# Reading the interface between a nanobody and alpha-ribazole phosphatase

The surface this nanobody covers on alpha-ribazole phosphatase, an enzyme from Alphaproteobacteria, is built from helices and the loops beside them. It includes a patch of tryptophan, phenylalanine and leucine side chains, with arginines and acidic residues around it.

The target sequence: MLILVRHTHVAGANGLCYGRHEVELAASFADEAEAVRAALPAIDAVYTSPAERCRALANRLGHGAIIDPRLHELDFGRWEGKRWDEISRADLDAWGADFVTGSPPGGESLTALAARANAFATEITLRHANNVVVAVTHGGVIRALVARDRGLALAEAFTVEAPPGSVHILTKLAPAGPVS

The starting binder, a 126-residue VHH: QVQLVESGGGLVQAGGSLRLSCAASGRTNSFFAMGWFRQAQGKEREFVATIVTLGGLTYYTNSVKGRFTISRDDATNTVYLQMNSLKPEDTAIYYCAAKGRDSFTVSKNAKDFDYWGQGTQVTVSS

Predicted starting complex, target first:
């Protein structure tokens, strides 16, 4: 069983473009982390994005959380740390017209994010058969994996709700016998 | 400062057509989506249609599918709602709304939209 958890609320980042860019956790972190722990079953292993906002939550879950770079948020490249209103309309529209295969300048595509997220999920499902595994990650990774679990096209991944501190159990990605 | 201004409302016969416009101004680069909600007298505000900035994806409530078309003119930051085959039950105040990029999630809930216009009346007579 693979369970995805989004990091808790961040502070001071309204209107900011951030994927790899580090942002501070909100003052509510301790309360939110307790709520996440209470919503989880007994855990056998914890994986986390390298981002500090994910590692902080993963450390509260215990089990010596393992950092996996495939759990990073979308790399926004040269847009990282800029406010969205500082990025030209033309650049945003060009990316928006081809967001699945295109990328922010120096960043990664949604297809590339999905490929690394799927590789992680496949490996962990095989490695931890019959175990409960938690991966603490970001909205982009959760949307890509939940969309696949629901049979949605990657272009429809934005229909997946993944608010801060949300818990997502993947049901169709778990390894099983040939037809179980 | 973000401002949304609706236009194109009015009185129309059943089976007729109207085109609503929503002109957006201010810091609009932070928008993930723009859309339309409506509120009939004595009812709650309900989702009508949305268009997202990524891929120009569009979503509709079931009662308007095939009759209403949402579109966006990127050059003018204007969103349109083309309403065809209008019915008396389409009578409502229509609100333009916009949602920021913080969640990157399509939403049909009014509470998830950050910016609102003042609304335009659409009345469909039988």
């Amino acid at each position: 069983m693979l369970i995805l958890v989004r990091h808790t609320h961040v502070a001071g980042a309204n209107g900011l473009c951030y994927g790899r860019h580090e942002v501070e956790l909100a003052a509510s972190f301790a309360d939110e982390a307790e709520a996440v722990r209470a919503a989880l079953p007994a855990i056998d292993a914890v994986y986390t994005s390298p981002a500090e906002r994910c590692r902080a939550l993963a450390n509260r879950l215990g089990h010596g959380a393992i950092i996996d770079p495939r759990l990073h948020e979308l790399d926004f490249g040269r847009w990282e740390g800029k406010r969205w209103d500082e990025i030209s309309r033309a650049d945003l529209d060009a990316w928006g017209a081809d967001f699945v295969t295109g990328s922010p300048p120096g960043g990664e595509s949604l297809t590339a994010l999905a490929a690394r997220a799927n590789a992680f999920a496949t490996e962990i499902t095989l490695r931890h058969a019959n175990n409960v595994v938690v991966a603490v990650t970001h909205g982009g990774v959760i949307r890509a994996l939940v969309a696949r679990d629901r049979g949605l096209a990657l272009a429809e991944a934005f229909t997946v709700e993944a608010p801060p501190g949300s818990v997502h159990i993947l049901t169709k990605l778990a390894p099983a016998g040939p037809v179980s | 400062q973000v401002q949304l201004v609706e236009s194109g409302g009015g009185l129309v016969q059943a089976g007729g057509s109207l085109r609503l416009s929503c002109a957006a101004s201010g810091r609009t680069n932070s928008f993930f989506a723009m859309g339309w909600f409506r509120q009939a007298q004595g009812k709650e505000r309900e989702f009508v249609a949305t268009i997202v900035t990524l891929g120009g994806l569009t979503y509709y409530t079931n009662s308007v599918k095939g009759r209403f078309t949402i579109s966006r003119d990127d050059a003018t930051n204007t969103v349109y709602l083309q309403m065809n085959s209008l019915k008396p039950e389409d009578t409502a105040i229509y609100y333009c709304a916009a949602k920021g990029r913080d969640s990157f999630t399509v939403s049909k809930n009014a509470k998830d939209f950050d910016y609102w216009g003042q609304g335009t009346q659409v009345t469909v007579s039988s």

Residues are numbered sequentially along each chain, with no antibody numbering scheme. Every structure here is computed, and every gain, loss or tie is an estimate rather than a measurement.

At the start, the binder's CDR1 lies against the target's D85, I87, L92 and F158. CDR2 meets the target's W95, G96, F99, F158 and T159, while CDR3 reaches from W84 to R143 and E161. Each variant is made from the reference, meaning the best design so far, and compared with it.

1. With A33→Q + F104→M, the binder is expected to bind more tightly. In CDR3, F104 packs against the target's W84, W95 and F158, and its backbone hydrogen-bonds to R143. Methionine keeps only W84 and F158, while the binder's V106 picks up the target's T159 and Y59 lets it go. Position 33, in CDR1, makes no lasting contact either way. A flexible side chain may settle more easily among the aromatic rings, but neither mutation can be credited alone. Both enter the reference.

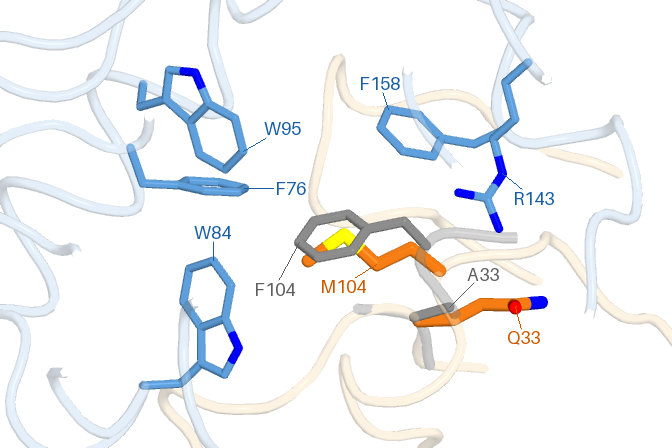
F104→M + A33→Q near the target's W84, W95, R143 and F158, with old side chains in gray, new ones in orange and target residues in blue. In every panel, a dashed line is a polar contact in that particular model; the text follows the consensus of the predictions, so the two can differ.

2. R27→Y + F32→L produces weaker predicted binding. Both positions are in CDR1. Tyrosine still rests on the target's D85 and removes a positive charge from beside its R83, which looks harmless. Leucine, however, loses the contact that F32 makes with the target's F158. That is the likelier cost, though the pair leaves it unproven.

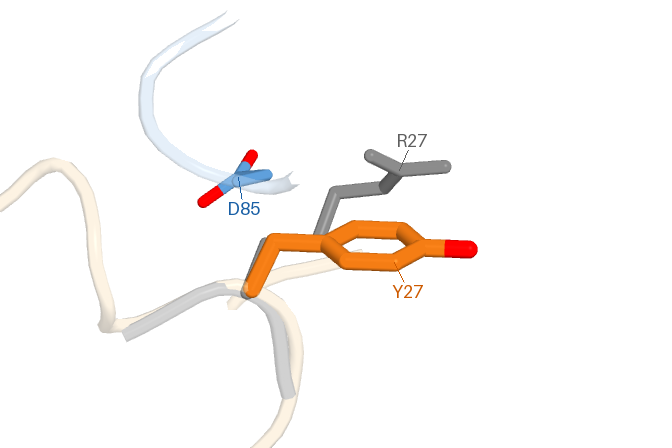
R27→Y beside the target's D85.

3. Carrying L54→W, the binder is greatly impaired in modelled binding. This CDR2 leucine sits against the target's W95, F99 and F158. Tryptophan keeps W95 and F158 and touches G96, but loses F99. Its large, rigid ring system probably cannot fit where leucine does.

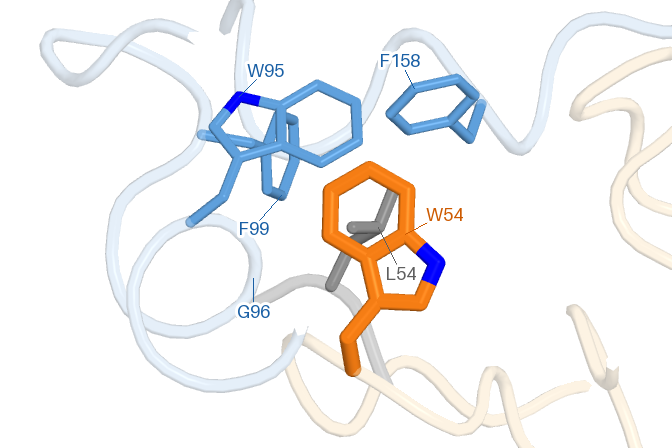
L54→W among the target's W95, G96, F99 and F158.

4. As for F32→I, this variant is predicted to bind much more loosely. The contact with the target's F158 disappears, and new packing elsewhere, including the binder's M104 on the target's W95, does not make up for it. Isoleucine is hydrophobic too, so what seems to count is the reach and flat face of the phenyl ring.

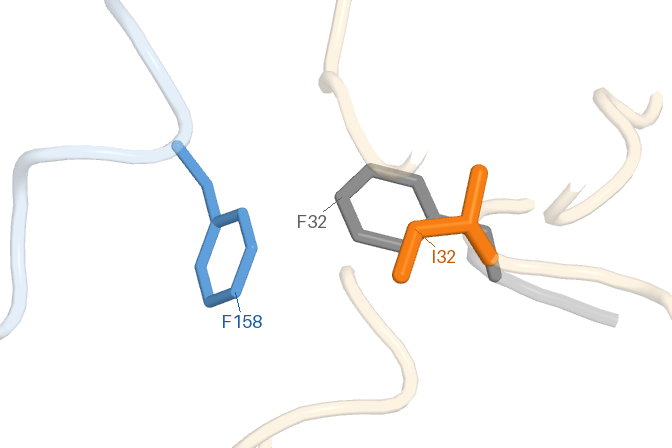
F32→I next to the target's F158.

5. With T28→Y, the binder is expected to bind about as tightly as the reference. In CDR1, threonine only grazes the target's D85, whereas tyrosine packs against it. Meanwhile the binder's R27 leaves the target's D85 and R83, and N29 loses its hydrogen bond to the target's I87 backbone. The changes appear to cancel, and the reference stays.

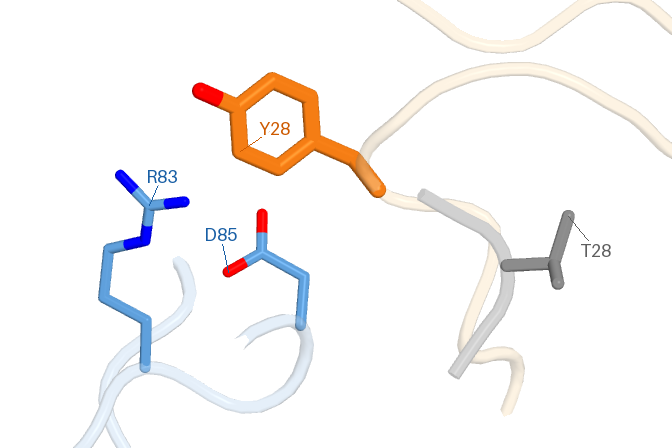
T28→Y near the target's R83 and D85, with the old binder laid onto the new pose.

6. R101→Y + N109→D leaves computed binding essentially unaltered. Tyrosine lies on the target's W84 as arginine does, plausibly because both offer a flat group to the ring. Position 109, also in CDR3, stays clear of the target. The binder's N29 slips off the target's L92 with no net penalty, and neither mutation is kept.

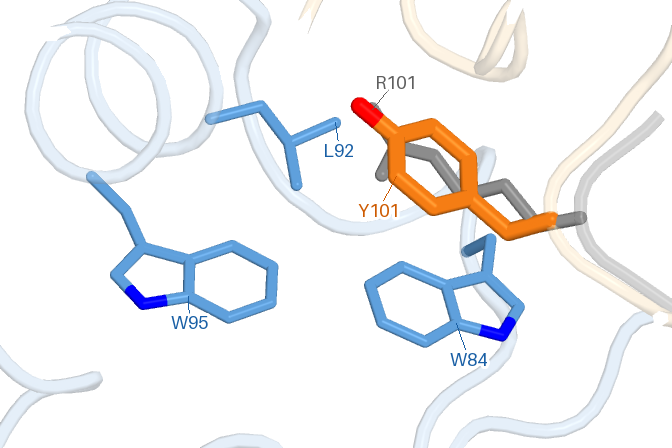
R101→Y with the target's W84, L92 and W95.

7. Carrying D102→F, the binder is predicted to be weaker than the reference. This CDR3 aspartate packs against the target's N14 and hydrogen-bonds to the backbone of G15. Phenylalanine touches G15 but cannot make that bond. An exposed stretch of loop backbone probably suits a polar partner better than a hydrophobic ring.

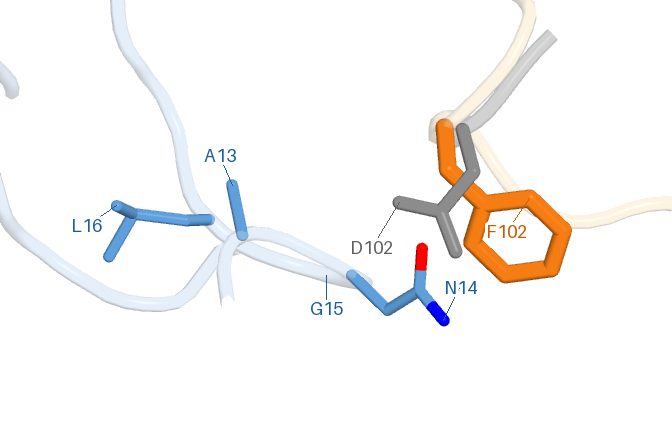
D102→F at the target's loop from A13 to L16.

8. In the case of L54→M, the modelled binding matches the reference fairly closely. Methionine preserves the packing on the target's W95, F99 and F158 and adds G96. Since tryptophan also touches G96, its loss of F99 or its sheer bulk better explains the drop in variant 3. The reference keeps leucine.

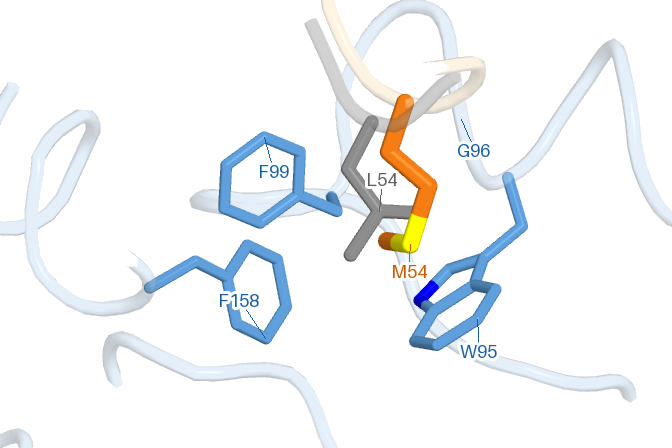
L54→M among the target's W95, G96, F99 and F158.

9. With S103→D, the binder is expected to bind more tightly. In the reference, this CDR3 serine has no consistent contact with the target. Aspartate forms a salt bridge with the target's R143, and the other contacts hold. Giving that positive charge a negative partner is the natural explanation. This variant becomes the reference, now carrying Q33, D103 and M104.

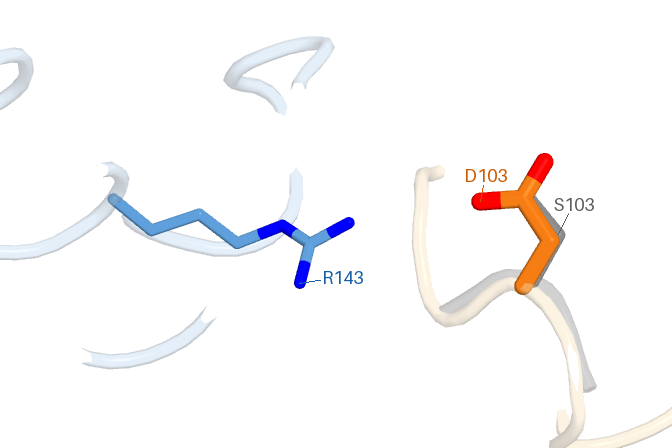
S103→D beside the target's R143.

10. N29→F + F32→V gives far weaker predicted binding. In the reference, N29 hydrogen-bonds to the target's I87 backbone and rests on L92, while F32 meets F158. The variant cannot be placed reliably on the target, so its contacts are unknown. Variant 4 suggests that losing the ring at 32 could be enough, leaving the effect of F29 unresolved.

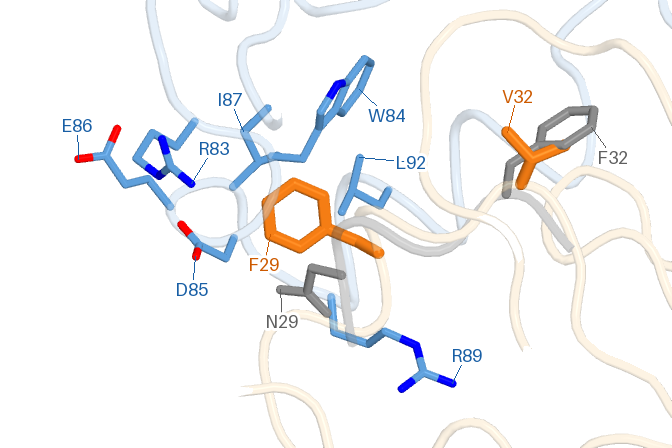
N29→F + F32→V near the target's D85, I87, R89 and L92, with the variant laid onto the earlier design's pose.

11. Carrying F32→L + V106→P, the binder falls far below the reference in computed binding. Leucine only brushes the target's F158. In CDR3, V106 packs on the target's F158 and T159 and makes a backbone-to-backbone hydrogen bond with F158. Proline, which has no amide hydrogen, retains only the F158 packing. The binder's M104 also loses the target's W84, and T105 its bond to R143, despite some new contacts elsewhere. Both mutations plausibly contribute.

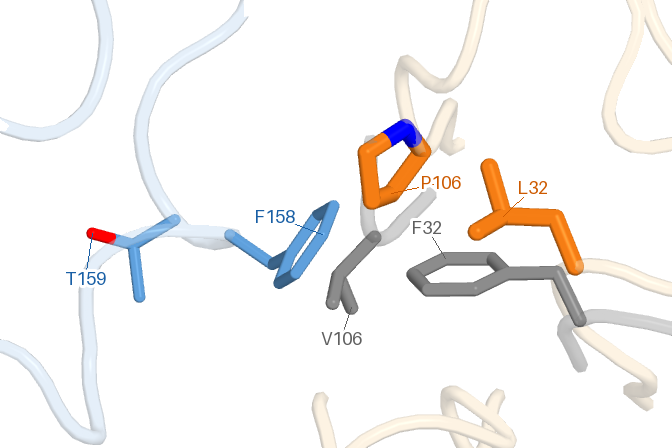
V106→P + F32→L by the target's F158 and T159.

12. As for T105→V, the prediction is looser binding. This CDR3 threonine hydrogen-bonds to the target's R143 and packs on E161. Valine has almost the same shape, with a methyl in place of the hydroxyl, and keeps the packing but not the bond. So close a comparison points to the hydroxyl as the useful part.

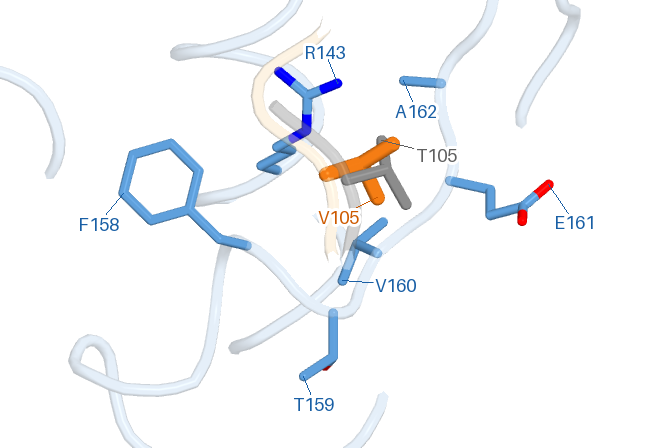
T105→V near the target's R143 and E161.

13. With R27→K, the binder is expected to hold on about as well as before. Lysine packs on the target's D85 and adds a salt bridge to it, but like arginine it sits near the positive R83. An ion pair may be worth little with a like charge so close. The reference keeps arginine.

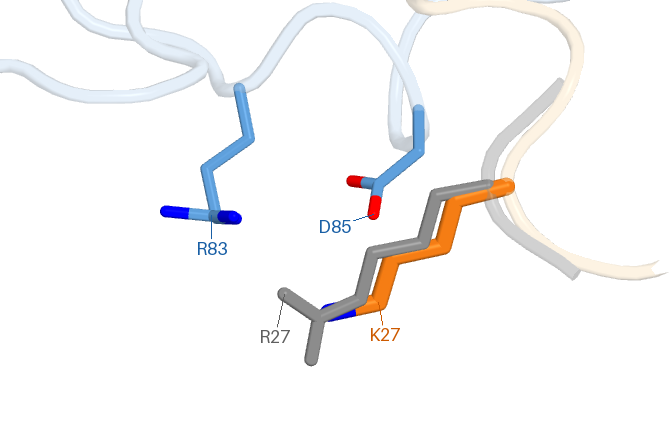
R27→K near the target's R83 and D85.

14. N29→D produces much weaker modelled binding. Aspartate gives up the target's I87 backbone and L92 to pack against R89 and form a salt bridge with it. Unlike asparagine, its side chain cannot donate a hydrogen bond. Yet each old contact is lost separately in variants 5 and 6 without net harm, so the cause may be losing them together, or the new charge itself.

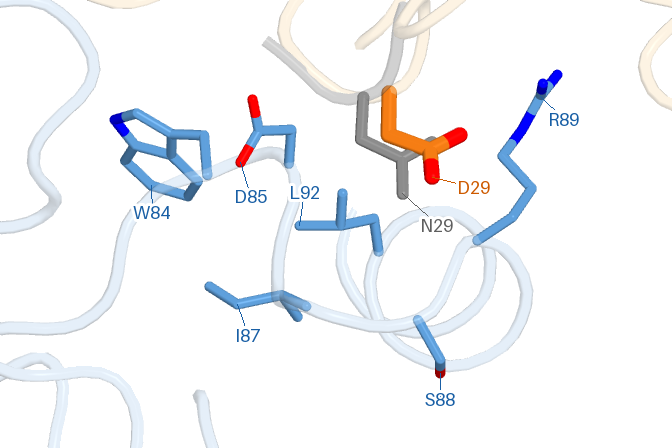
N29→D among the target's D85, I87, R89 and L92.

15. Carrying D102→T, the binder is impaired in predicted binding. Threonine hydrogen-bonds to the target's N14, but loses aspartate's packing there and its bond to the G15 backbone. Polarity alone seems insufficient. Phenylalanine and threonine both lack that backbone bond, suggesting that the carboxylate's fit to this loop matters.

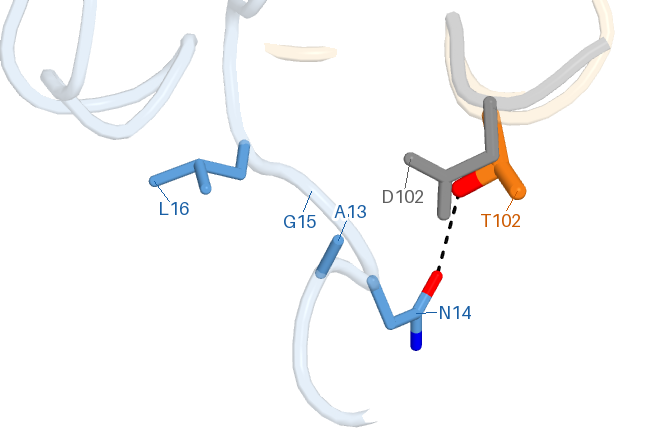
D102→T at the target's A13, N14, G15 and L16.

16. In the case of D103→Y, the binder is computed to bind more loosely. Tyrosine reaches the target's R6, H9, V10 and P164 and brings new backbone hydrogen bonds, but the salt bridge to R143 is gone. The binder's T105 also loses its bond to the target's R143, and V106 its backbone bond to F158. The ring seems to win a broader footprint by unsettling more valuable interactions along CDR3.

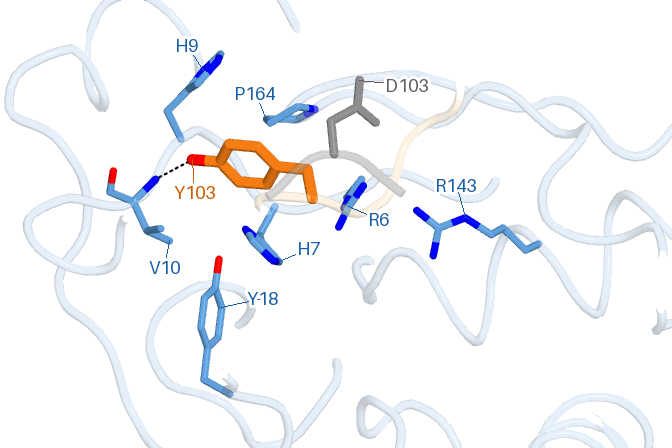
D103→Y among the target's R6, H9, V10, R143 and P164.

17. With T105→R, the binder is expected to bind less tightly. Arginine packs against the target's E161 without forming a salt bridge, and the hydrogen bond to R143 is lost. That loss is shared with valine and is the simplest explanation, though a positive charge near the target's R143 may also be unwelcome.

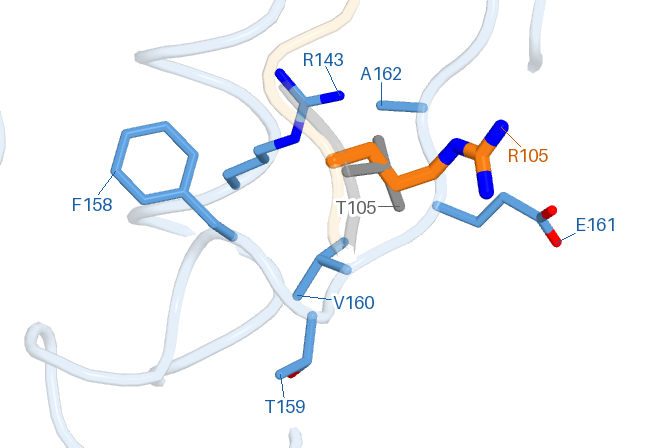
T105→R near the target's R143 and E161.

18. F32→H + T105→I gives far weaker predicted binding. No dependable pose emerges, so the new contacts cannot be read. Histidine is smaller and more polar than the ring that meets the target's F158, and isoleucine lacks the hydroxyl that bonds to R143. Either could hurt, and their shares cannot be separated.

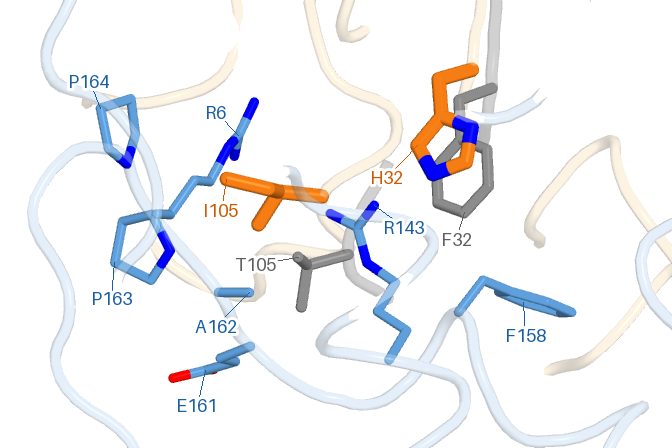
T105→I + F32→H near the target's R143, F158 and E161.

The best design overall is variant 9, which differs from the start by A33→Q + S103→D + F104→M. It is predicted to bind far better than the starting nanobody, with moderate confidence in the modelled interface.

Its sequence: QVQLVESGGGLVQAGGSLRLSCAASGRTNSFFQMGWFRQAQGKEREFVATIVTLGGLTYYTNSVKGRFTISRDDATNTVYLQMNSLKPEDTAIYYCAAKGRDDMTVSKNAKDFDYWGQGTQVTVSS

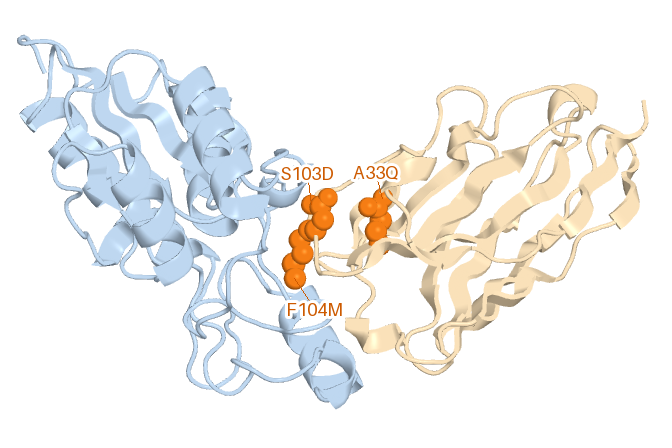
The whole final complex, with the target in pale blue, the binder in pale orange and the side chains that differ from the start as orange spheres.

So what does this target want? The predictions favor a binder that fits closely around the target's F158 and its aromatic neighbors. That means phenylalanine at binder position 32 and a medium-sized hydrophobic side chain, leucine or methionine, at 54. The best design also has M104 against the target's W84 and F158, and V106 bonded to the F158 backbone, although neither position is tested alone.

Around that patch, the predictions favor specific polar partners. The binder's D103 and T105 offer a carboxylate and a hydroxyl to the target's R143, D102 meets the G15 backbone, and a neutral N29 meets the I87 backbone. Binder positions 27, 28, 101 and 109 look more forgiving, at least for the similar-scoring swaps tried.

They disfavor replacing the binder's F32, putting tryptophan at 54 or aspartate at 29, removing the hydroxyl at 105, exchanging either aspartate at 102 or 103 for a bulky ring, and probably proline at 106. In these models, an added contact or salt bridge pays off when the interactions around it stay intact, and even then not always.